# Designing a minibinder for cell division protein ZapA

The target is cell division protein ZapA from Alphaproteobacteria.

Target sequence: MAQIKVHINGRSYDVACDDGQEEHVLRLGRYVDKKVGELANQIGQVGDTRLLVMAALVITDELSEAYGELEDIREGKAGVVGAGGGTSPADARAAEDIRALVRRIESIARSLEGA

Starting binder sequence: SPAQRAMRRIFLGIAYRMARMLKRGARRIEESEEEDEEEQEELNRSVLSLARSHAADADLFVEVVNQ

A model of the two together, with the target as the first chain:
Amino acid sequence: MAQIKVHINGRSYDVACDDGQEEHVLRLGRYVDKKVGELANQIGQVGDTRLLVMAALVITDELSEAYGELEDIREGKAGVVGAGGGTSPADARAAEDIRALVRRIESIARSLEGA
Amino acid sequence: SPAQRAMRRIFLGIAYRMARMLKRGARRIEESEEEDEEEQEELNRSVLSLARSHAADADLFVEVVNQ
């Protein structure tokens, strides 16, 4: 067990990590610091908590986009495995539940536009 | 305030990107031909869990912007 200091937006945070993980965690910290700095330049110093939450959301968005790209590559390499012959009731229900959540997200986005 | 407008623009972009990714996920579930029913259920649960997490993140956007 090691403890290191990660610097984000001028503040230092002690982070515990497994031995041998120090350089990796420091690299992650520098990535987060870069995102927080970019956000602070765009929106100002609106508070550490708000900036960190926004950075986490931006990074999660990047992660989601990367997963989509990886899934596209995996599906392309697997080739075409016959079009689904009919969606099972369970798959149709899962897909519809996801679409309902998408509609909620889009509704929230529209409220941000109209403000 | 200029800060609130900038935050809205960033969150708006993220929210529409999340929606596009989740629509793609729903399409993949419908088009998937997994022969193992347990693996298909795990895929469905994973995508649904991600969708719920993104919906919660969208609610958080509003709280952050309105502070």

All structures and binding effects described here come from computation rather than measurement.

## Side chains along the two binder helices

Would Arg17His, in the binder's first helix, hurt how the starting design sticks to the target?

Yes, it is predicted to hurt. Arg17 lies against the target's Asp61 and forms a salt bridge with it, whereas the histidine variant cannot be placed reliably on the target. Histidine is shorter and mostly uncharged, so it probably cannot maintain that pairing. The starting sequence remains the working design, the best so far, on which each round builds.

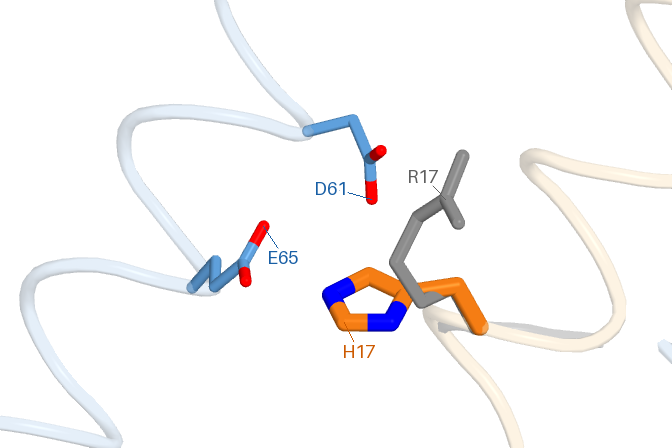
Arg17His is shown with the old side chain in gray, the new one in orange, and the target's Asp61 and Glu65 in blue. In every panel, a dashed line is a polar contact in that particular model; the discussion ignores those that don't recur across predictions.

Does the Ala58Arg variant bind more tightly than the working design?

No, predicted binding is far weaker. Ala58, in the binder's second helix, rests against the target's Ile108, and with arginine no dependable bound structure emerges. A long, charged side chain is probably hard to fit where a methyl group meets a hydrophobic surface. Alanine stays.

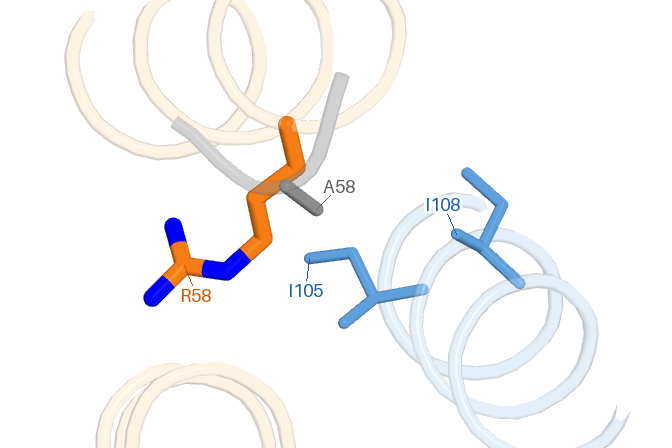
Ala58Arg appears with the target's Ile105 and Ile108.

Consider Tyr16Trp, in the first helix. Does it raise, lower or preserve binding?

It is predicted to lower it. Tyr16 contacts the target's Ala109 and hydrogen bonds to its Glu113. The position of the tryptophan variant is uncertain, but its larger ring lacks the tyrosine hydroxyl and may be unable to offer that glutamate a well-placed donor. The mutation is dropped.

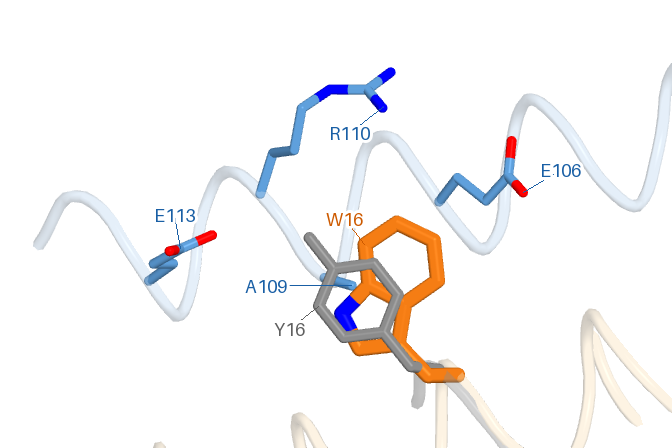
Tyr16Trp is drawn with target residues Glu106, Ala109, Arg110 and Glu113.

Would Phe11Asn weaken the binder's hold on the target?

Yes, the predicted loss is large. Phe11 extends from the first helix to meet the target's Leu112, while the asparagine variant has no well-defined binding arrangement. A small polar amide is likely a poor substitute for an aromatic ring against leucine, covering less surface and costing more to remove from water. Phenylalanine is retained.

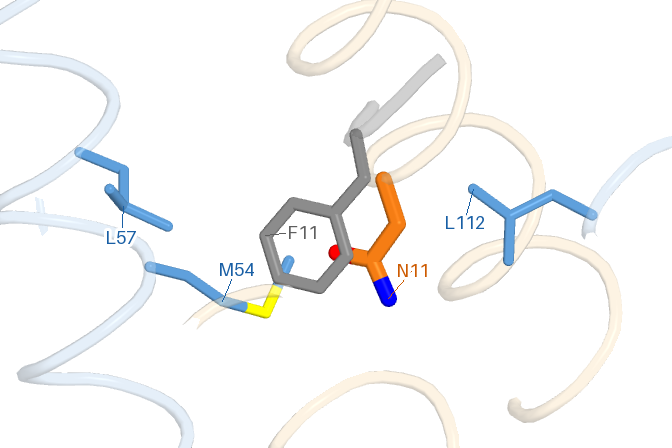
Phe11Asn is shown with the target's Met54, Leu57 and Leu112.

Does Ala3Lys, near the start of the first helix, give a tighter binder than the working design?

No, binding is expected to be weaker. Ala3 only grazes the target's Ile43 and Val46, and the lysine variant yields no trustworthy complex. A charge may be unwelcome beside those hydrophobic residues, though such faint contacts do not establish a cause. Ala3 stays.

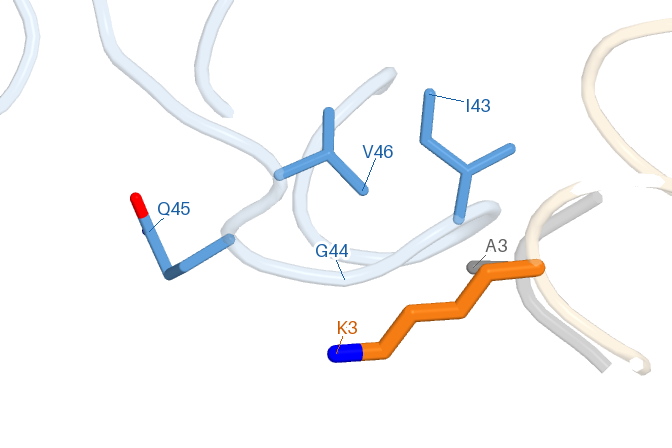
Ala3Lys appears with target residues Ile43, Gly44, Gln45 and Val46.

Take Ala6Gln, one turn further along. Does binding rise, fall or hold?

It falls in the prediction. Ala6 sits against the target's Ile43, and where glutamine would lie is unresolved. The likely difficulty is that a longer, polar side chain replaces a compact nonpolar contact. This round also leaves the working design unchanged.

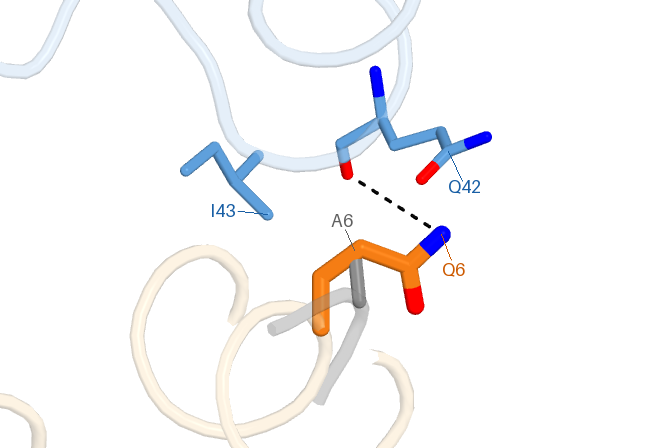
Ala6Gln is drawn with the target's Gln42 and Ile43.

Would Met21Glu, also in the first helix, hurt binding?

No, it is actually predicted to help. Met21 presses against the target's Ser64, which glutamate only brushes. Elsewhere, binder Met7 gains contact with target Arg50, and binder Leu60 loses contact with target Val53. Glutamate may suit this polar spot better than methionine does, but the contacts do not clearly explain the gain. Met21Glu enters the working design.

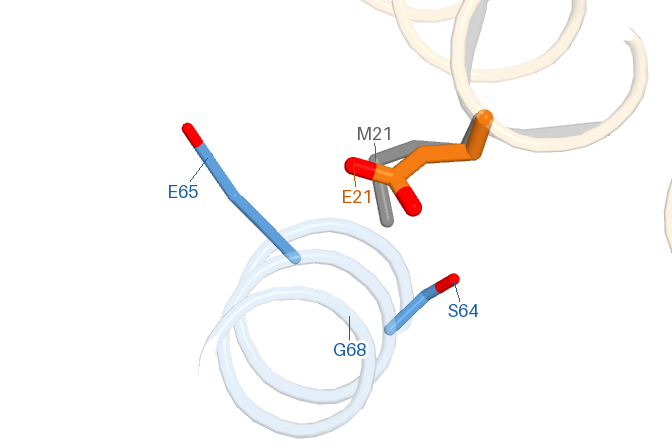
Met21Glu is shown with target residues Ser64, Glu65 and Gly68.

## The surface around the target's Leu57 and Leu112

Does the Val62Trp variant bind more tightly than the working design, which now carries Glu21?

No, its computed binding is weaker. At this position late in the second helix, valine and tryptophan alike only skim the target's Ile108, Ser111 and Leu112. Binder Val65 gains contact with that leucine, but binder Gln67 loses a backbone hydrogen bond to target Arg50. The bulky ring may shift the end of the binder without adding useful packing of its own. Valine is kept.

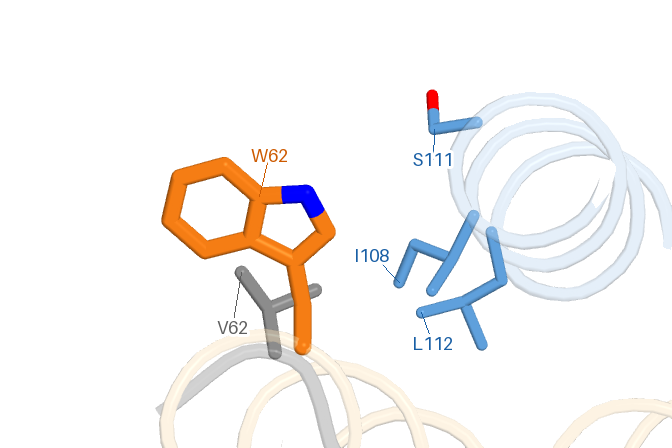
Val62Trp appears with the target's Ile108, Ser111 and Leu112.

Consider Phe11Trp. Does it strengthen, weaken or preserve binding?

It is predicted to weaken it greatly. In the current working design, Phe11 nestles against the target's Met54 and Leu57, and with tryptophan the complex can no longer be modelled with confidence. Since asparagine also fares badly, the site seems to require a hydrophobic group of about phenylalanine's size and shape. Phe11 stays.

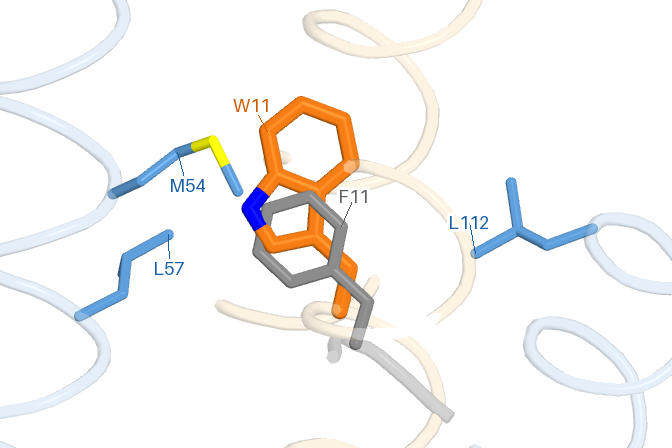
Phe11Trp is drawn with target residues Met54, Leu57 and Leu112.

Would Leu60Pro, in the second helix, hurt how the binder sticks?

Yes, it is expected to hurt badly. Leu60 has no consistent target contact at this stage, yet the proline variant has no reliable bound arrangement. The cause probably lies in the backbone: proline lacks the amide hydrogen that a helix needs, and it could distort the stretch carrying the binder's Phe61 and Val64. The mutation is discarded.

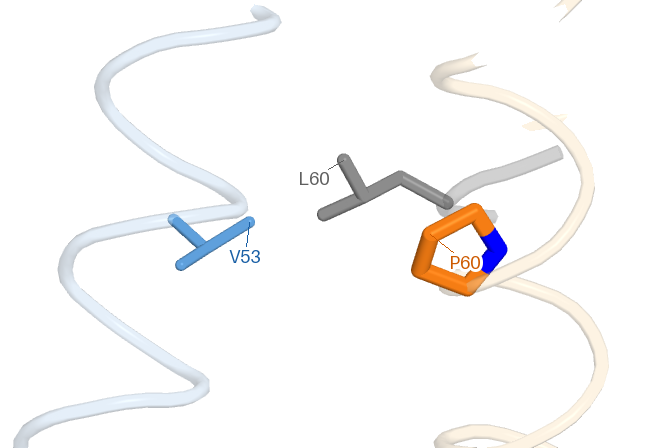
Leu60Pro is shown with the target's Val53.

Does Leu12Val, in the first helix, give tighter binding than the working design?

Yes, the variant is predicted to bind more tightly. Leucine contacts the target's Ala109 and Glu113, while valine contacts its Leu112 and Glu113. Binder Tyr16 also settles against target Glu113, and binder Leu60 against target Leu57. The shorter side chain may let the surrounding surfaces fit together more closely. Leu12Val is carried forward with Met21Glu.

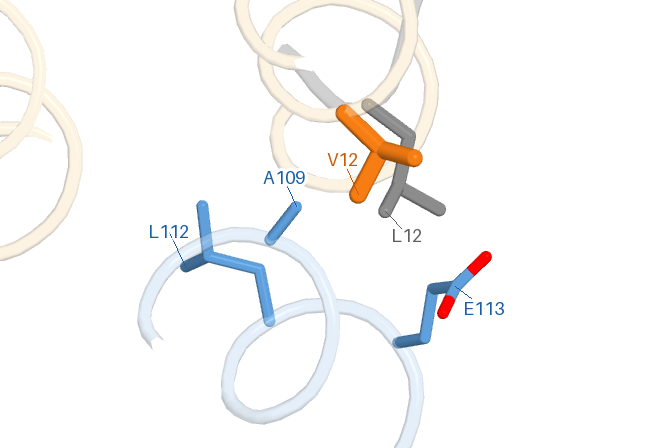
Leu12Val appears with target residues Ala109, Leu112 and Glu113.

Now take His54Phe, in the second helix. Does it raise, lower or preserve binding?

It raises predicted binding by a large margin. In the working design, His54 makes only glancing contact with the target's Ile105. Phenylalanine packs against that residue and against the target's Leu57 and Thr60, which suggests that a nonpolar ring suits this largely hydrophobic patch better than polar histidine does.

The first helix adjusts too. Binder Phe11 exchanges target Met54 for Ile108 and Leu112, and binder Met7 reaches target Val46, while binder Arg8 and Val12 lose their contacts with target Ala115 and Leu112, respectively. His54Phe joins the working design.

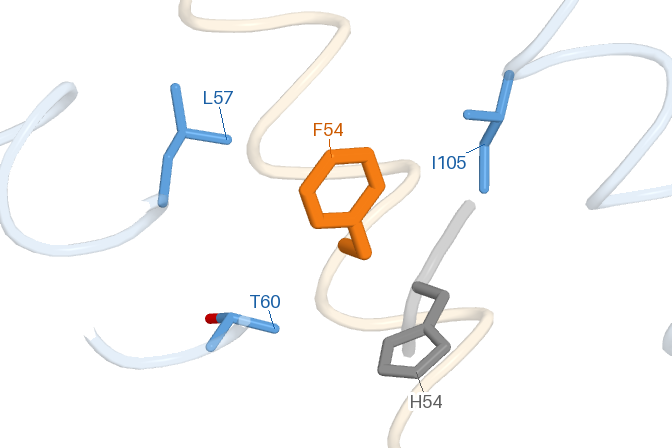
His54Phe is drawn with the target's Leu57, Thr60 and Ile105.

## The second helix against the target's Arg50 and Leu101

Would Val64Asp, near the end of the second helix, harm binding?

Yes, the predicted harm is large. Val64 lies against the target's Arg50 and Val53 and makes a backbone hydrogen bond to that arginine. Aspartate still touches the arginine and forms a salt bridge with it, but loses the hydrogen bond and the Val53 contact. Binder Leu60 and Phe61 also lose their packing against target Val53 and Leu57, respectively, and the hydrogen bond from binder Gln40 to target Asp91 disappears. The new charge pair apparently cannot repay these losses, and valine stays.

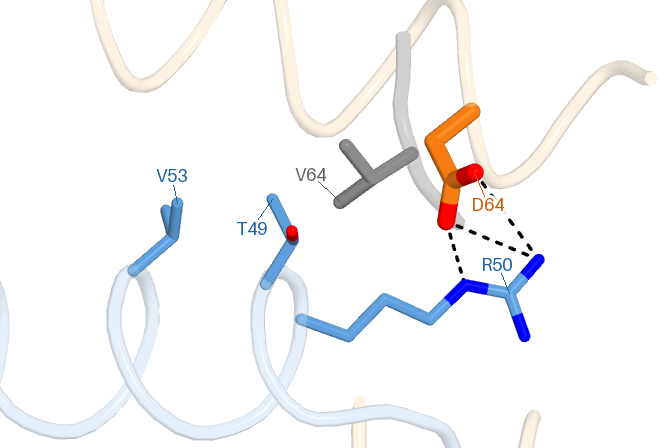
Val64Asp is shown with target residues Thr49, Arg50 and Val53.

Does the Ala51Lys variant hold the target more tightly than the working design?

No, modelled binding is much weaker. Ala51, midway along the second helix, tucks against the target's Leu101, and the lysine variant finds no clear placement. As with arginine at binder position 58, a long charged side chain probably crowds a close hydrophobic contact. Alanine is retained.

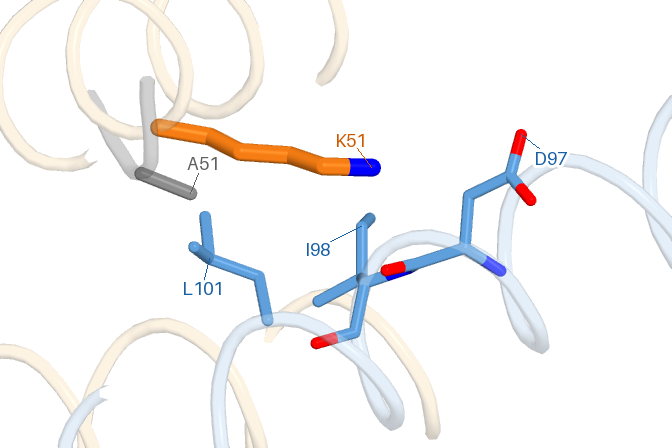
Ala51Lys appears with the target's Asp97, Ile98 and Leu101.

## Polar contacts and their neighbours

Consider Tyr16Arg. Does it increase, reduce or preserve binding?

It is predicted to preserve it. Tyr16 rests against the target's Ala109 and Glu113 and hydrogen bonds to the latter. Arginine trades these contacts for a salt bridge with the same glutamate. Together with the tryptophan round, this suggests that the position needs a polar group able to reach Glu113 at a suitable angle. The working design keeps tyrosine.

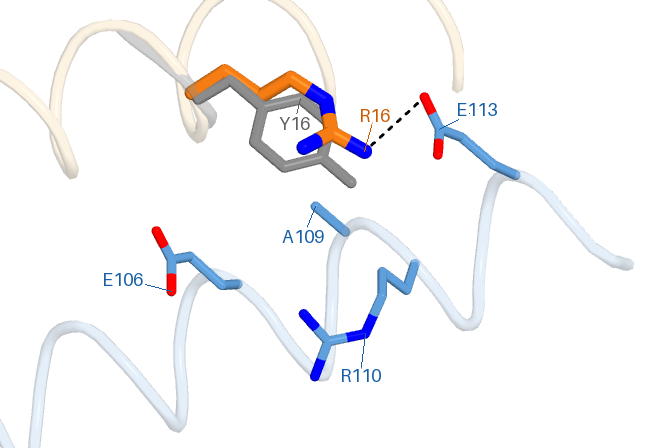
Tyr16Arg is drawn with target residues Glu106, Ala109, Arg110 and Glu113.

Would Gln4Asp, early in the first helix, hurt binding?

No, the prediction shows no real effect. Gln4 scarcely reaches the target's Arg50, whereas aspartate forms a salt bridge with it. Meanwhile, the salt bridge between binder Arg24 and target Asp72 is lost. The changes may cancel, or each may be worth little because water competes for the charges. The mutation is not carried forward.

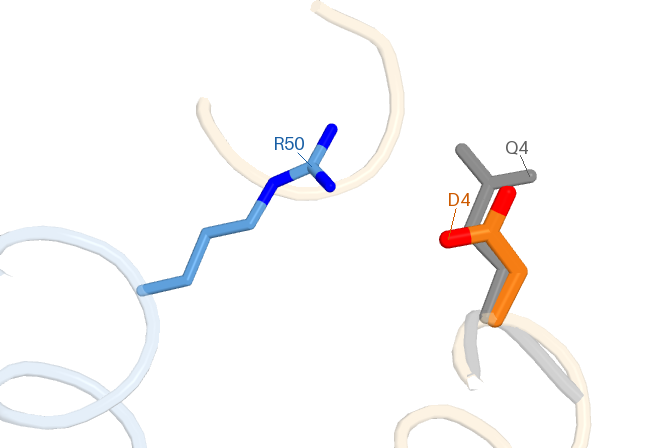
Gln4Asp is shown with the target's Arg50.

Does the Leu60Arg variant bind more tightly than the working design?

No, predicted binding is essentially unchanged. Leu60 now contacts the target's Val53, and arginine does too, presumably through its hydrocarbon stem. The Arg24 salt bridge from the binder to target Asp72 and its Gln40 hydrogen bond to target Asp91 are lost at no evident cost. Arginine is comfortable in helices, which supports the idea that proline's problem here lies in the backbone. Leucine stays.

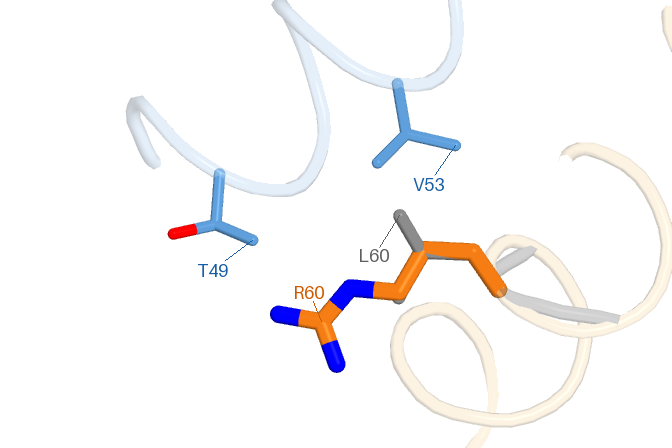
Leu60Arg appears with the target's Thr49 and Val53.

Take Glu31Ile, toward the far end of the first helix. Does binding rise, fall or hold?

It is expected to hold about steady. Glutamate lightly touches the target's Ala83, and isoleucine makes similarly faint contact with its Gly82. A salt bridge appears between binder Glu34 and target Arg74 without a clear benefit. Position 31 seems too loosely engaged for the change in chemistry to matter, and glutamate is kept.

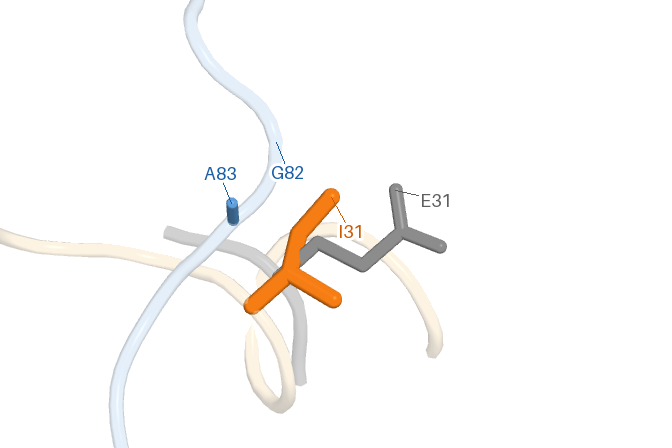
Glu31Ile is drawn with target residues Gly82 and Ala83.

## The interface as a whole

The best design overall carries Leu12Val, Met21Glu and His54Phe. It is predicted to bind far better than the starting design, and its interface is modelled with confidence.

Final binder sequence: SPAQRAMRRIFVGIAYRMARELKRGARRIEESEEEDEEEQEELNRSVLSLARSFAADADLFVEVVNQ

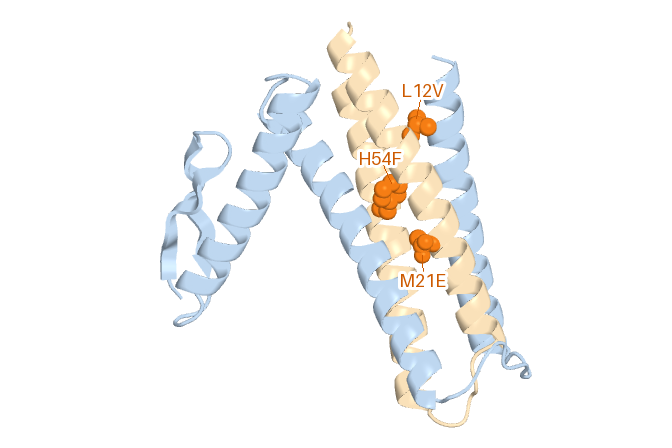
The whole final complex shows the target in pale blue and the binder in pale orange, with the side chains that differ from the start as orange spheres.

The predictions favor a closely fitted hydrophobic center. Binder Phe11 meets the target's Leu57, Ile108 and Leu112, and binder Phe54 meets its Leu57, Thr60 and Ile105. Phenylalanine is the best residue tried at both positions. Nearby, compact nonpolar side chains are preferred: alanine at binder positions 3, 6, 51 and 58, and valine at 12 and 64.

Around this center, the predictions favor binder Arg17 opposite target Asp61, tyrosine or arginine at binder position 16 opposite target Glu113, and glutamate over methionine at binder position 21. Binder positions 4, 31 and 60 tolerate aspartate, isoleucine and arginine, respectively, but gain nothing from them, and a new salt bridge alone is no assurance of better predicted binding.

The changes to avoid, according to the predictions, are long polar or charged side chains at those alanine positions, tryptophan at 11, 16 or 62, asparagine at 11, histidine at 17, proline at 60, and an aspartate at 64 that gives up packing for a charge pair.